Designing a nanobody against a 4Fe-4S ferredoxin

How does a binder grip a surface made of short helices and loops, where small nonpolar side chains lie among exposed backbone groups and the occasional charge? Covering nonpolar surface releases water, but any polar group buried along the way needs a new partner. That is the problem posed by this target, a 4Fe-4S ferredoxin iron-sulfur binding domain protein from Synergistota. All structures and binding outcomes here are computed predictions, and none comes from an experiment.

The target sequence is: MAKGRINVLEEYCKSCGLCVAACPVKVLRISEKINSRGHRPVEQFKEGCIGCAMCATSCPDAAIEVFKVVEG

The starting nanobody is: QVQLVESGGGLVQAGGSLRLSCAASGNLADHYVMGWYRQTPGSQRELVATILMRKHGPAGNTNYVDSVKGRFTISGDNAKNTVYLQMSSLKPEDTAVYYCNLAQYDYEYHRLLDYWGQGTQVTVSS

Folding the sequences together gives this model.
Amino acid sequence: MAKGRINVLEEYCKSCGLCVAACPVKVLRISEKINSRGHRPVEQFKEGCIGCAMCATSCPDAAIEVFKVVEG
Amino acid sequence: QVQLVESGGGLVQAGGSLRLSCAASGNLADHYVMGWYRQTPGSQRELVATILMRKHGPAGNTNYVDSVKGRFTISGDNAKNTVYLQMSSLKPEDTAVYYCNLAQYDYEYHRLLDYWGQGTQVTVSS
């Protein structure tokens, strides 16, 4: 059950991989897409985001937004 | 290959403090993430704190799980490739095996390289 979700601002991503390393649940990878700046943006490839924001806070390009799923 | 050497841990009374250390050696990238995770029997390993480590420059962003904010502080010594976890105001629920983690991205093979220490027991008595 996912407790969070992310939005990747793909045009900002420069494929540094820091968010992949920082994700404690290991749900991120560098995609095979190519953005308009020539970089491969990060993507979530499996379920399990917990909404911790480690990816967003580790990104030097501010390419990730994180949202917690609120129940109640 | 990366090797992690953990130290610290032990038995402490509630309200007390401990400091964990983890030194990394081997083939380290220019940027890598170190952190501490903890696990109790029957549970998944859970995040405690992470820090961005840089070969050149100061340590970067830190992140904490909510249950330890204000009580635990992670810091890094980039020159020694060493991370520290200062644990204060310890509670019995902090009792767990604490594992050091180092994660770095291998751009040549487009994969996460994820390394773990052997773990150190922290026991907080009530």

Residues are numbered sequentially along each chain, rather than by an antibody scheme. Every round makes one or more replacements in the nanobody, working from the best design so far and comparing the result with it.

1. What does Leu113Tyr do in CDR3, the third of the binding loops? It is predicted to destabilize the complex. Leu113 has no lasting contact with the target, and the tyrosine variant cannot be placed on the target reliably. Contacts do not explain the loss, though a bulkier side chain may disturb the loop itself. Leucine stays.

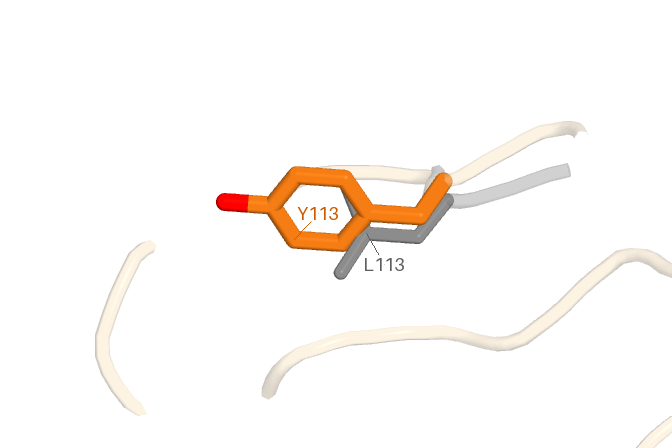
Leu113Tyr has no target residue near enough to draw; in the close-ups, the old side chain is gray, the new one orange and target residues blue. Only one of the repeated predictions is pictured each time, with dashes for its possible hydrogen bonds; the text follows the consensus of the predictions, so the two can differ.

2. How does Leu52Pro fare in CDR2? This replacement is also expected to destabilize the complex, and is dropped. Leu52 only grazes the target's Leu18, so there is little direct contact to lose, yet the variant's binding position is uncertain. Proline restricts the backbone and removes an amide hydrogen, which may not suit this part of the loop.

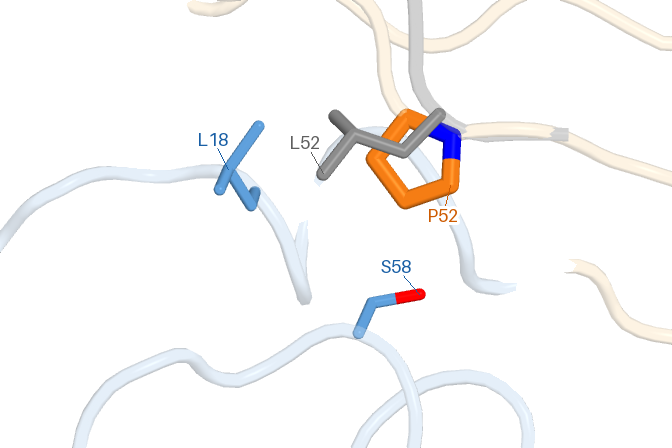
Leu52Pro is shown with the target's Leu18 and Ser58.

3. What follows from His31Tyr in CDR1? The predicted stability of the complex is essentially unchanged. Histidine rests against the target's Leu18, and tyrosine does the same. Either flat ring seems able to cover this helical leucine, and the best design so far keeps its histidine.

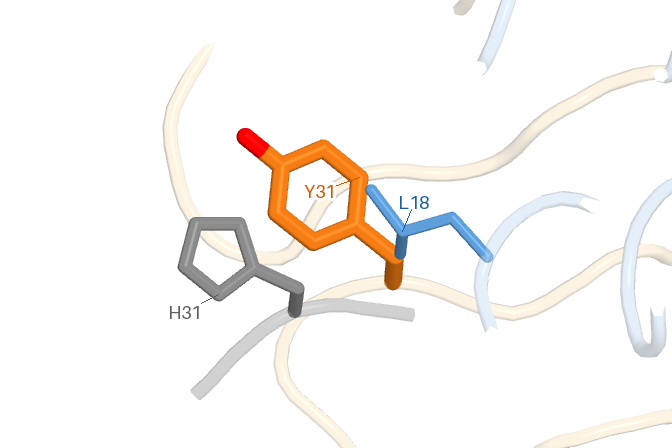
His31Tyr is shown with the target's Leu18.

4. What happens with Tyr105Lys in CDR3? It is predicted to destabilize the complex severely. The tyrosine lies against the target's Gly17, Val20 and Ile30, whereas the lysine variant finds no dependable docking position. Glycine leaves room for a ring to approach the backbone, and valine and isoleucine supply hydrocarbon surface. A flexible, charged chain probably covers that patch poorly, with nothing there to repay its loss of water. Tyrosine is retained.

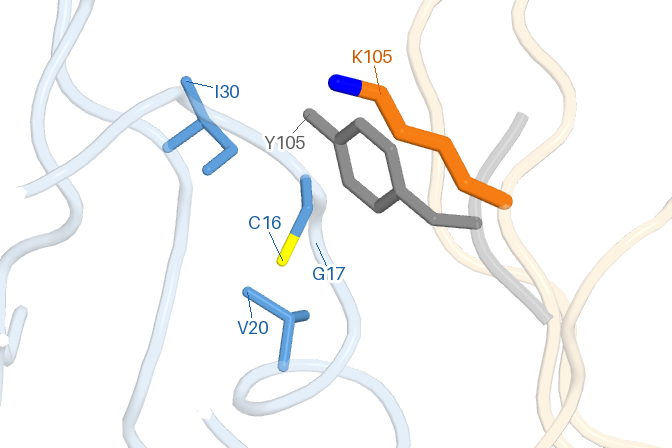
Tyr105Lys, laid onto the earlier design's pose, is shown with the target's Cys16, Gly17, Val20 and Ile30.

5. What comes of Tyr107Asp+Asp114Asn, both in CDR3? Together they are predicted to destabilize the complex, so neither is kept. Tyr107 leans on the target's Cys16 and hydrogen bonds to its backbone, while Asp114 forms a salt bridge with the target's Lys26. Aspartate lacks tyrosine's reach, and asparagine lacks aspartate's charge. The variant has no trustworthy pose, and either replacement could be responsible.

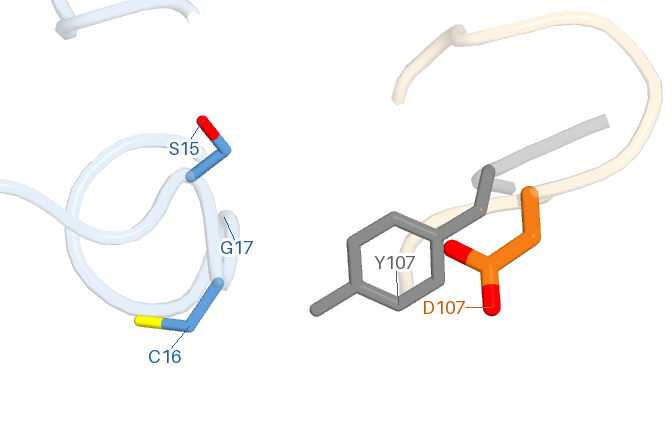
Tyr107Asp, laid onto the earlier design's pose, is shown with the target's Ser15, Cys16 and Gly17.

6. And Gln104Lys+Leu112Val, in the same loop? The model predicts that this pair destabilizes the complex, and it is set aside. Gln104 merely brushes the target's Ala21, but Leu112 fits against Val20, Ala21 and Lys26. The variant's placement is unresolved. A shorter valine may fail to span those target residues, although the added positive charge at position 104 could matter too.

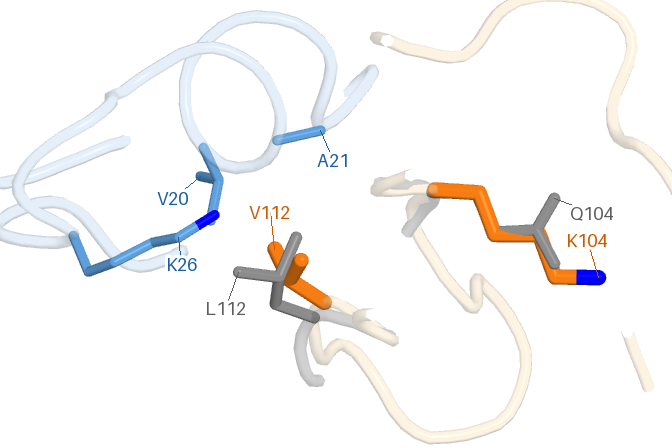
Gln104Lys+Leu112Val is shown with the target's Val20, Ala21 and Lys26.

7. What is the effect of Thr50Pro in CDR2? It is predicted neither to stabilize nor to destabilize the complex appreciably. Threonine makes only glancing contact with the target's Met54, while proline settles against both Met54 and Pro24. Meanwhile, the nanobody's Asn63 loses its own contact with Met54. The gain and loss may cancel, and threonine remains.

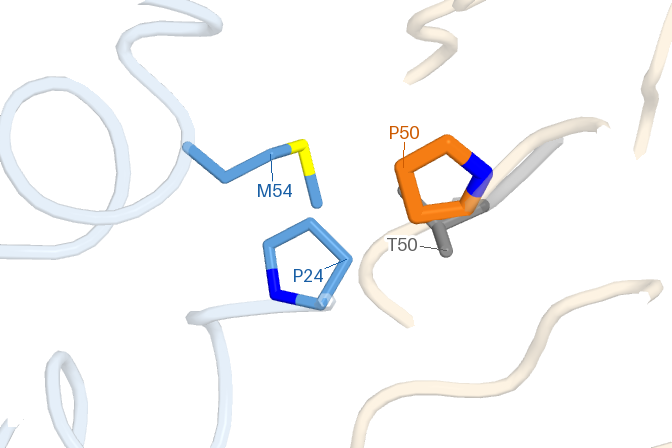
Thr50Pro is shown with the target's Pro24 and Met54, with the old binder laid onto the new pose.

8. How does the complex respond to Leu112Phe in CDR3? The prediction is that it is destabilized. Leucine's contacts with the target's Val20, Ala21 and Lys26 give way to an uncertain binding arrangement. Both side chains are hydrophobic, so shape is the likelier issue: a broad, rigid ring may not fit where a branched chain does. Leu112 stays.

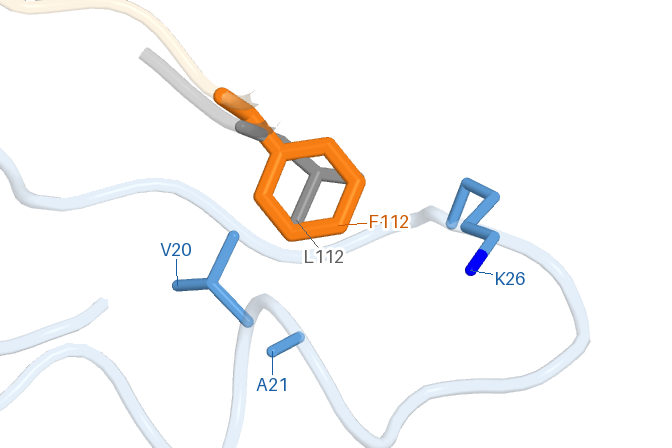
Leu112Phe, laid onto the earlier design's pose, is shown with the target's Val20, Ala21 and Lys26.

9. What about Leu52Val+Tyr105Arg, which alters CDR2 and CDR3 together? A large destabilization is predicted, and both replacements are discarded. Leu52 has just its light touch on the target's Leu18, while Tyr105 covers Gly17, Val20 and Ile30. No reliable pose emerges for the variant. The resemblance to round 4 suggests that positive charge on this nonpolar patch is the trouble, but valine's share cannot be separated out.

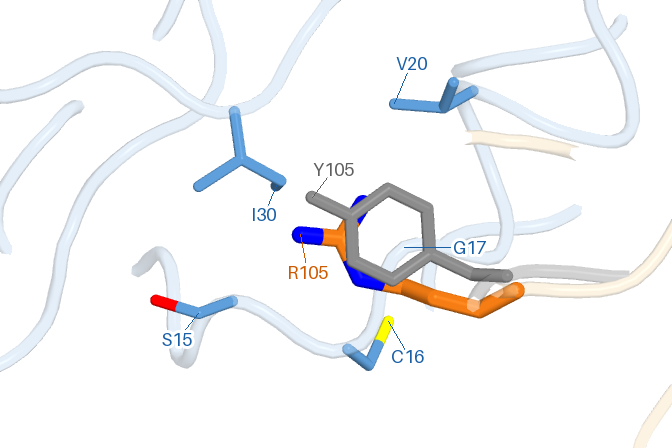
Tyr105Arg, laid onto the earlier design's pose, is shown with the target's Cys16, Gly17, Val20 and Ile30.

10. Where does Leu112Ser lead? It is predicted to destabilize the complex and is not carried forward. The variant cannot be docked with confidence. Small, polar serine would offer little to the target's Val20, Ala21 and the hydrocarbon stem of Lys26, all of which leucine reaches. Taken with round 8, this suggests that the position needs nonpolar bulk of a particular shape.

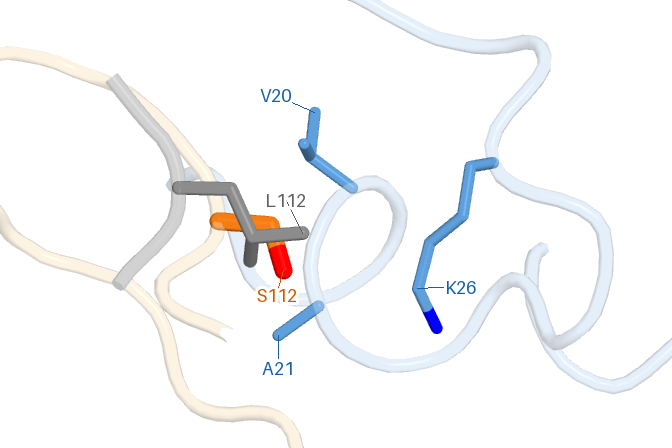
Leu112Ser is shown with the target's Val20, Ala21 and Lys26.

11. What do we get from Leu112Met+Asp114Asn in CDR3? Again the computed effect is to destabilize the complex, and the original residues stay. Leu112 and Asp114 both engage the target's Lys26, one by nonpolar contact and the other by charge, and the variant has no well-defined pose. Methionine is near leucine in size but unbranched and more flexible, while asparagine cannot form a salt bridge. Their separate costs are unknown.

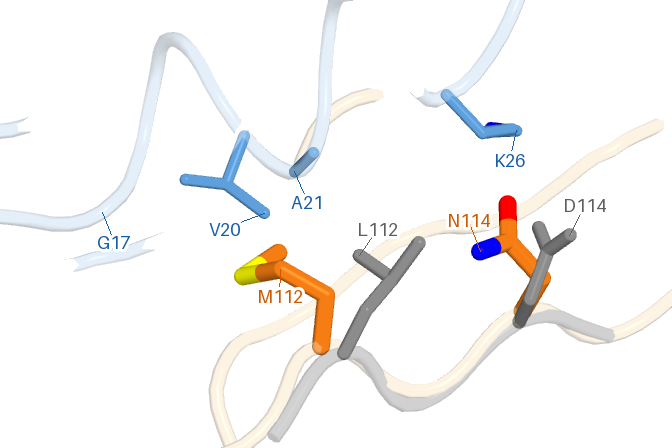
Leu112Met+Asp114Asn, laid onto the earlier design's pose, is shown with the target's Val20, Ala21 and Lys26.

12. What does Tyr105Phe do? It is predicted to stabilize the complex, and this variant becomes the best design so far. Phenylalanine keeps tyrosine's contacts with the target's Gly17, Val20 and Ile30 and also meets Cys16. The only chemical difference is the missing hydroxyl, so a wholly nonpolar ring probably sits more comfortably here. That reading also fits the results with lysine and arginine.

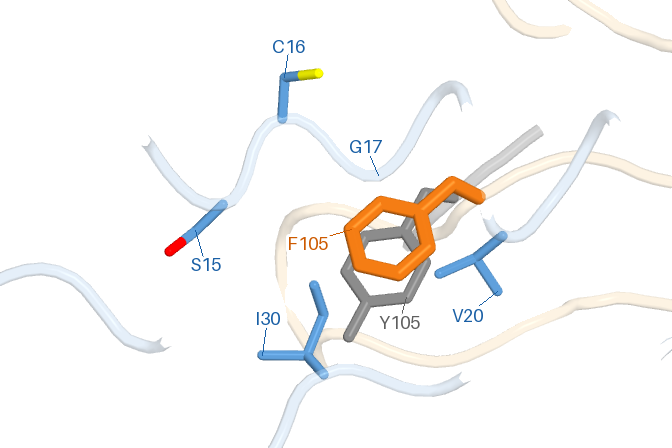
Tyr105Phe is shown with the target's Cys16, Gly17, Val20 and Ile30.

13. With Phe105 in place, how does Asp114Trp fare? It is expected to destabilize the complex greatly. Aspartate lies against the target's Lys26 and pairs with its charge, whereas the tryptophan variant's position is indeterminate. Losing the salt bridge is a plausible cause, consistent with both pairs containing Asp114Asn, and the bulk of the indole ring may add to the cost. Asp114 is kept.

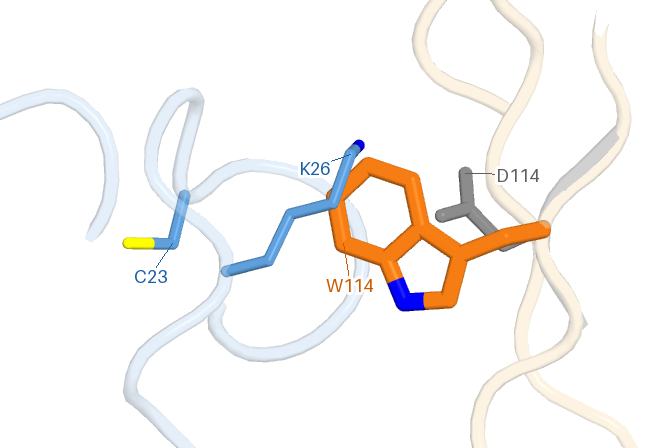
Asp114Trp, laid onto the earlier design's pose, is shown with the target's Cys23 and Lys26.

14. What results from Asn101Asp+Leu112Lys in CDR3? The pair is predicted to destabilize the complex and is not adopted. At position 101, a hydrogen bond to the target's Lys26 becomes a salt bridge, and the nanobody's framework Tyr37 gains contact with that lysine too. Lys112 still touches the target's Val20, as leucine does, but it gives up the packing against Lys26 and brings a positive charge close to it. Repulsion may outweigh the new attraction, though Asn101Asp is not tested alone.

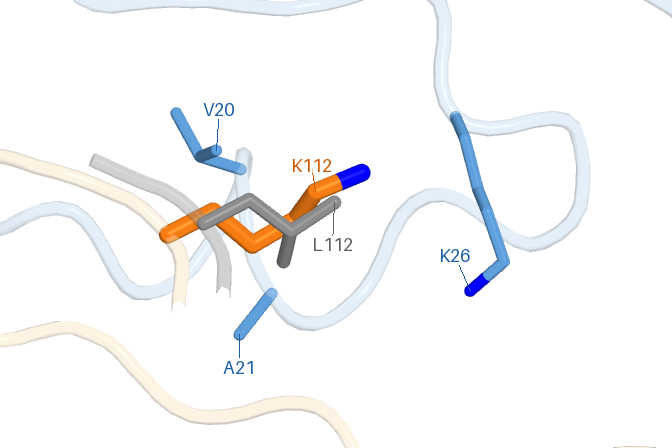
Leu112Lys is shown with the target's Val20, Ala21 and Lys26.

15. What happens on making Arg111Pro in CDR3? Destabilization of the complex is predicted, so arginine remains. Arg111 has no persistent partner on the target, and the proline variant yields no convincing pose, so contacts offer no explanation. Proline might bend the loop in a way that displaces the neighbouring Leu112.

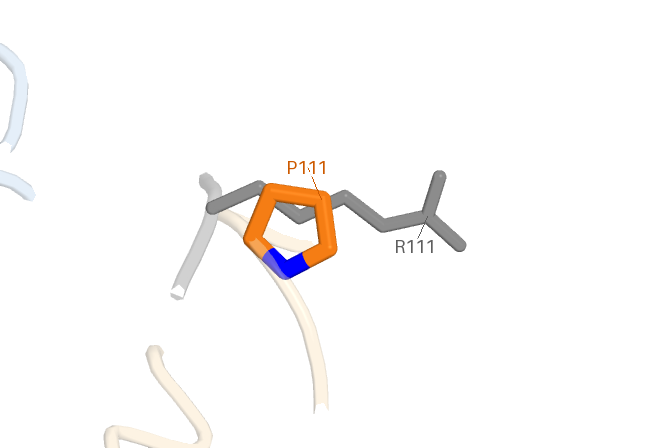
Arg111Pro is shown with no target residue close enough to draw.

16. How does Leu52Phe+Gln104Ala turn out, in CDR2 and CDR3? It is predicted to stabilize the complex, and both replacements join Phe105 in the best design so far. Leu52 has by now no consistent target contact, while phenylalanine reaches Ser58 on a target helix. Alanine at position 104 skims the target's Ala21 just as glutamine does. The ring's longer reach is an attractive explanation, but neither replacement can be credited on its own.

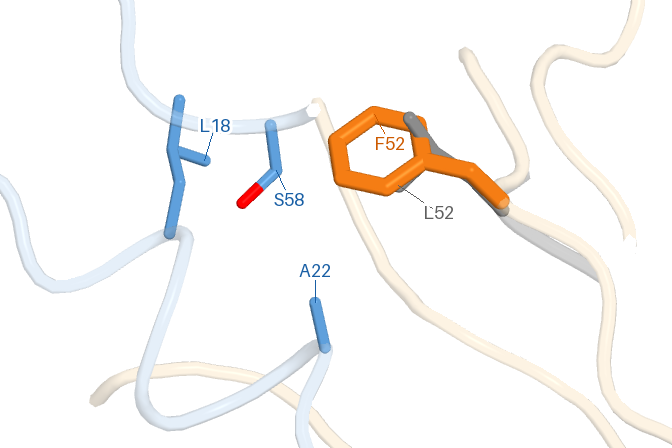
Leu52Phe is shown with the target's Leu18, Ala22 and Ser58.

17. What does Val33Gly do in CDR1? The model predicts that it stabilizes the complex, and the replacement is kept. Valine presses against the target's Ala21 and Ala22, while glycine only just meets Ala21. However, the nanobody's Phe52 now also lies against the target's Leu18 and Ala22, and its Asn61 gains packing against the target's Thr57. Removing the valine side chain seems to make room for the ring, so a residue can help by giving up its own contacts.

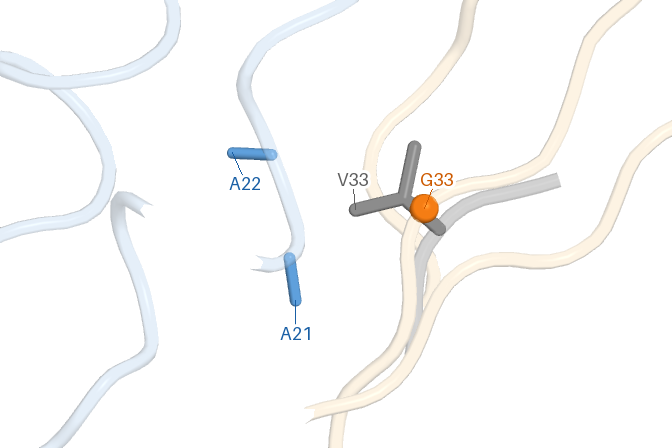
Val33Gly is shown with the target's Ala21 and Ala22.

The best design overall carries Val33Gly+Leu52Phe+Gln104Ala+Tyr105Phe. Its complex is predicted to be far more stable than the starting one, and its interface is modelled with confidence.

Its sequence is: QVQLVESGGGLVQAGGSLRLSCAASGNLADHYGMGWYRQTPGSQRELVATIFMRKHGPAGNTNYVDSVKGRFTISGDNAKNTVYLQMSSLKPEDTAVYYCNLAAFDYEYHRLLDYWGQGTQVTVSS

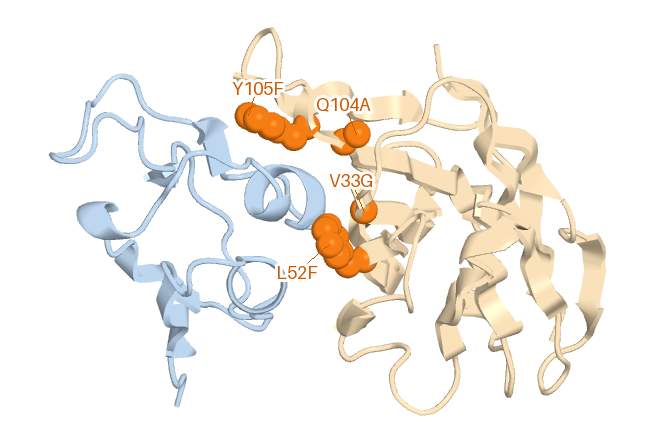
The whole final complex is shown with the target in pale blue, the binder in pale orange and the side chains that differ from the start as orange spheres.

So what does this target want from a binder? The predictions favor aromatic rings on its nonpolar patches. The nanobody's Phe105 covers the target's Cys16, Gly17, Val20 and Ile30, while Phe52, with glycine at position 33 apparently making room, covers Leu18, Ala22 and Ser58. At position 31, histidine and tyrosine serve about equally well against the target's Leu18.

Around the target's Lys26, the predictions favor complementary charge and shape: the nanobody's Asp114 for the salt bridge, Asn101 for a hydrogen bond and Leu112 for nonpolar contact that extends to Val20. The nanobody's Tyr107 and Tyr37 hydrogen bond to the target's backbone at Cys16 and Pro24, and its Asn61 bonds to Thr57, although no round tests these bonds individually.

The predictions argue against positive charge at position 105, against any of the tried substitutes for Leu112, and against giving up the acid at position 114. They also disfavor proline at positions 52 and 111 and tyrosine at 113, a reminder that loop residues with little or no target contact are not necessarily free to change.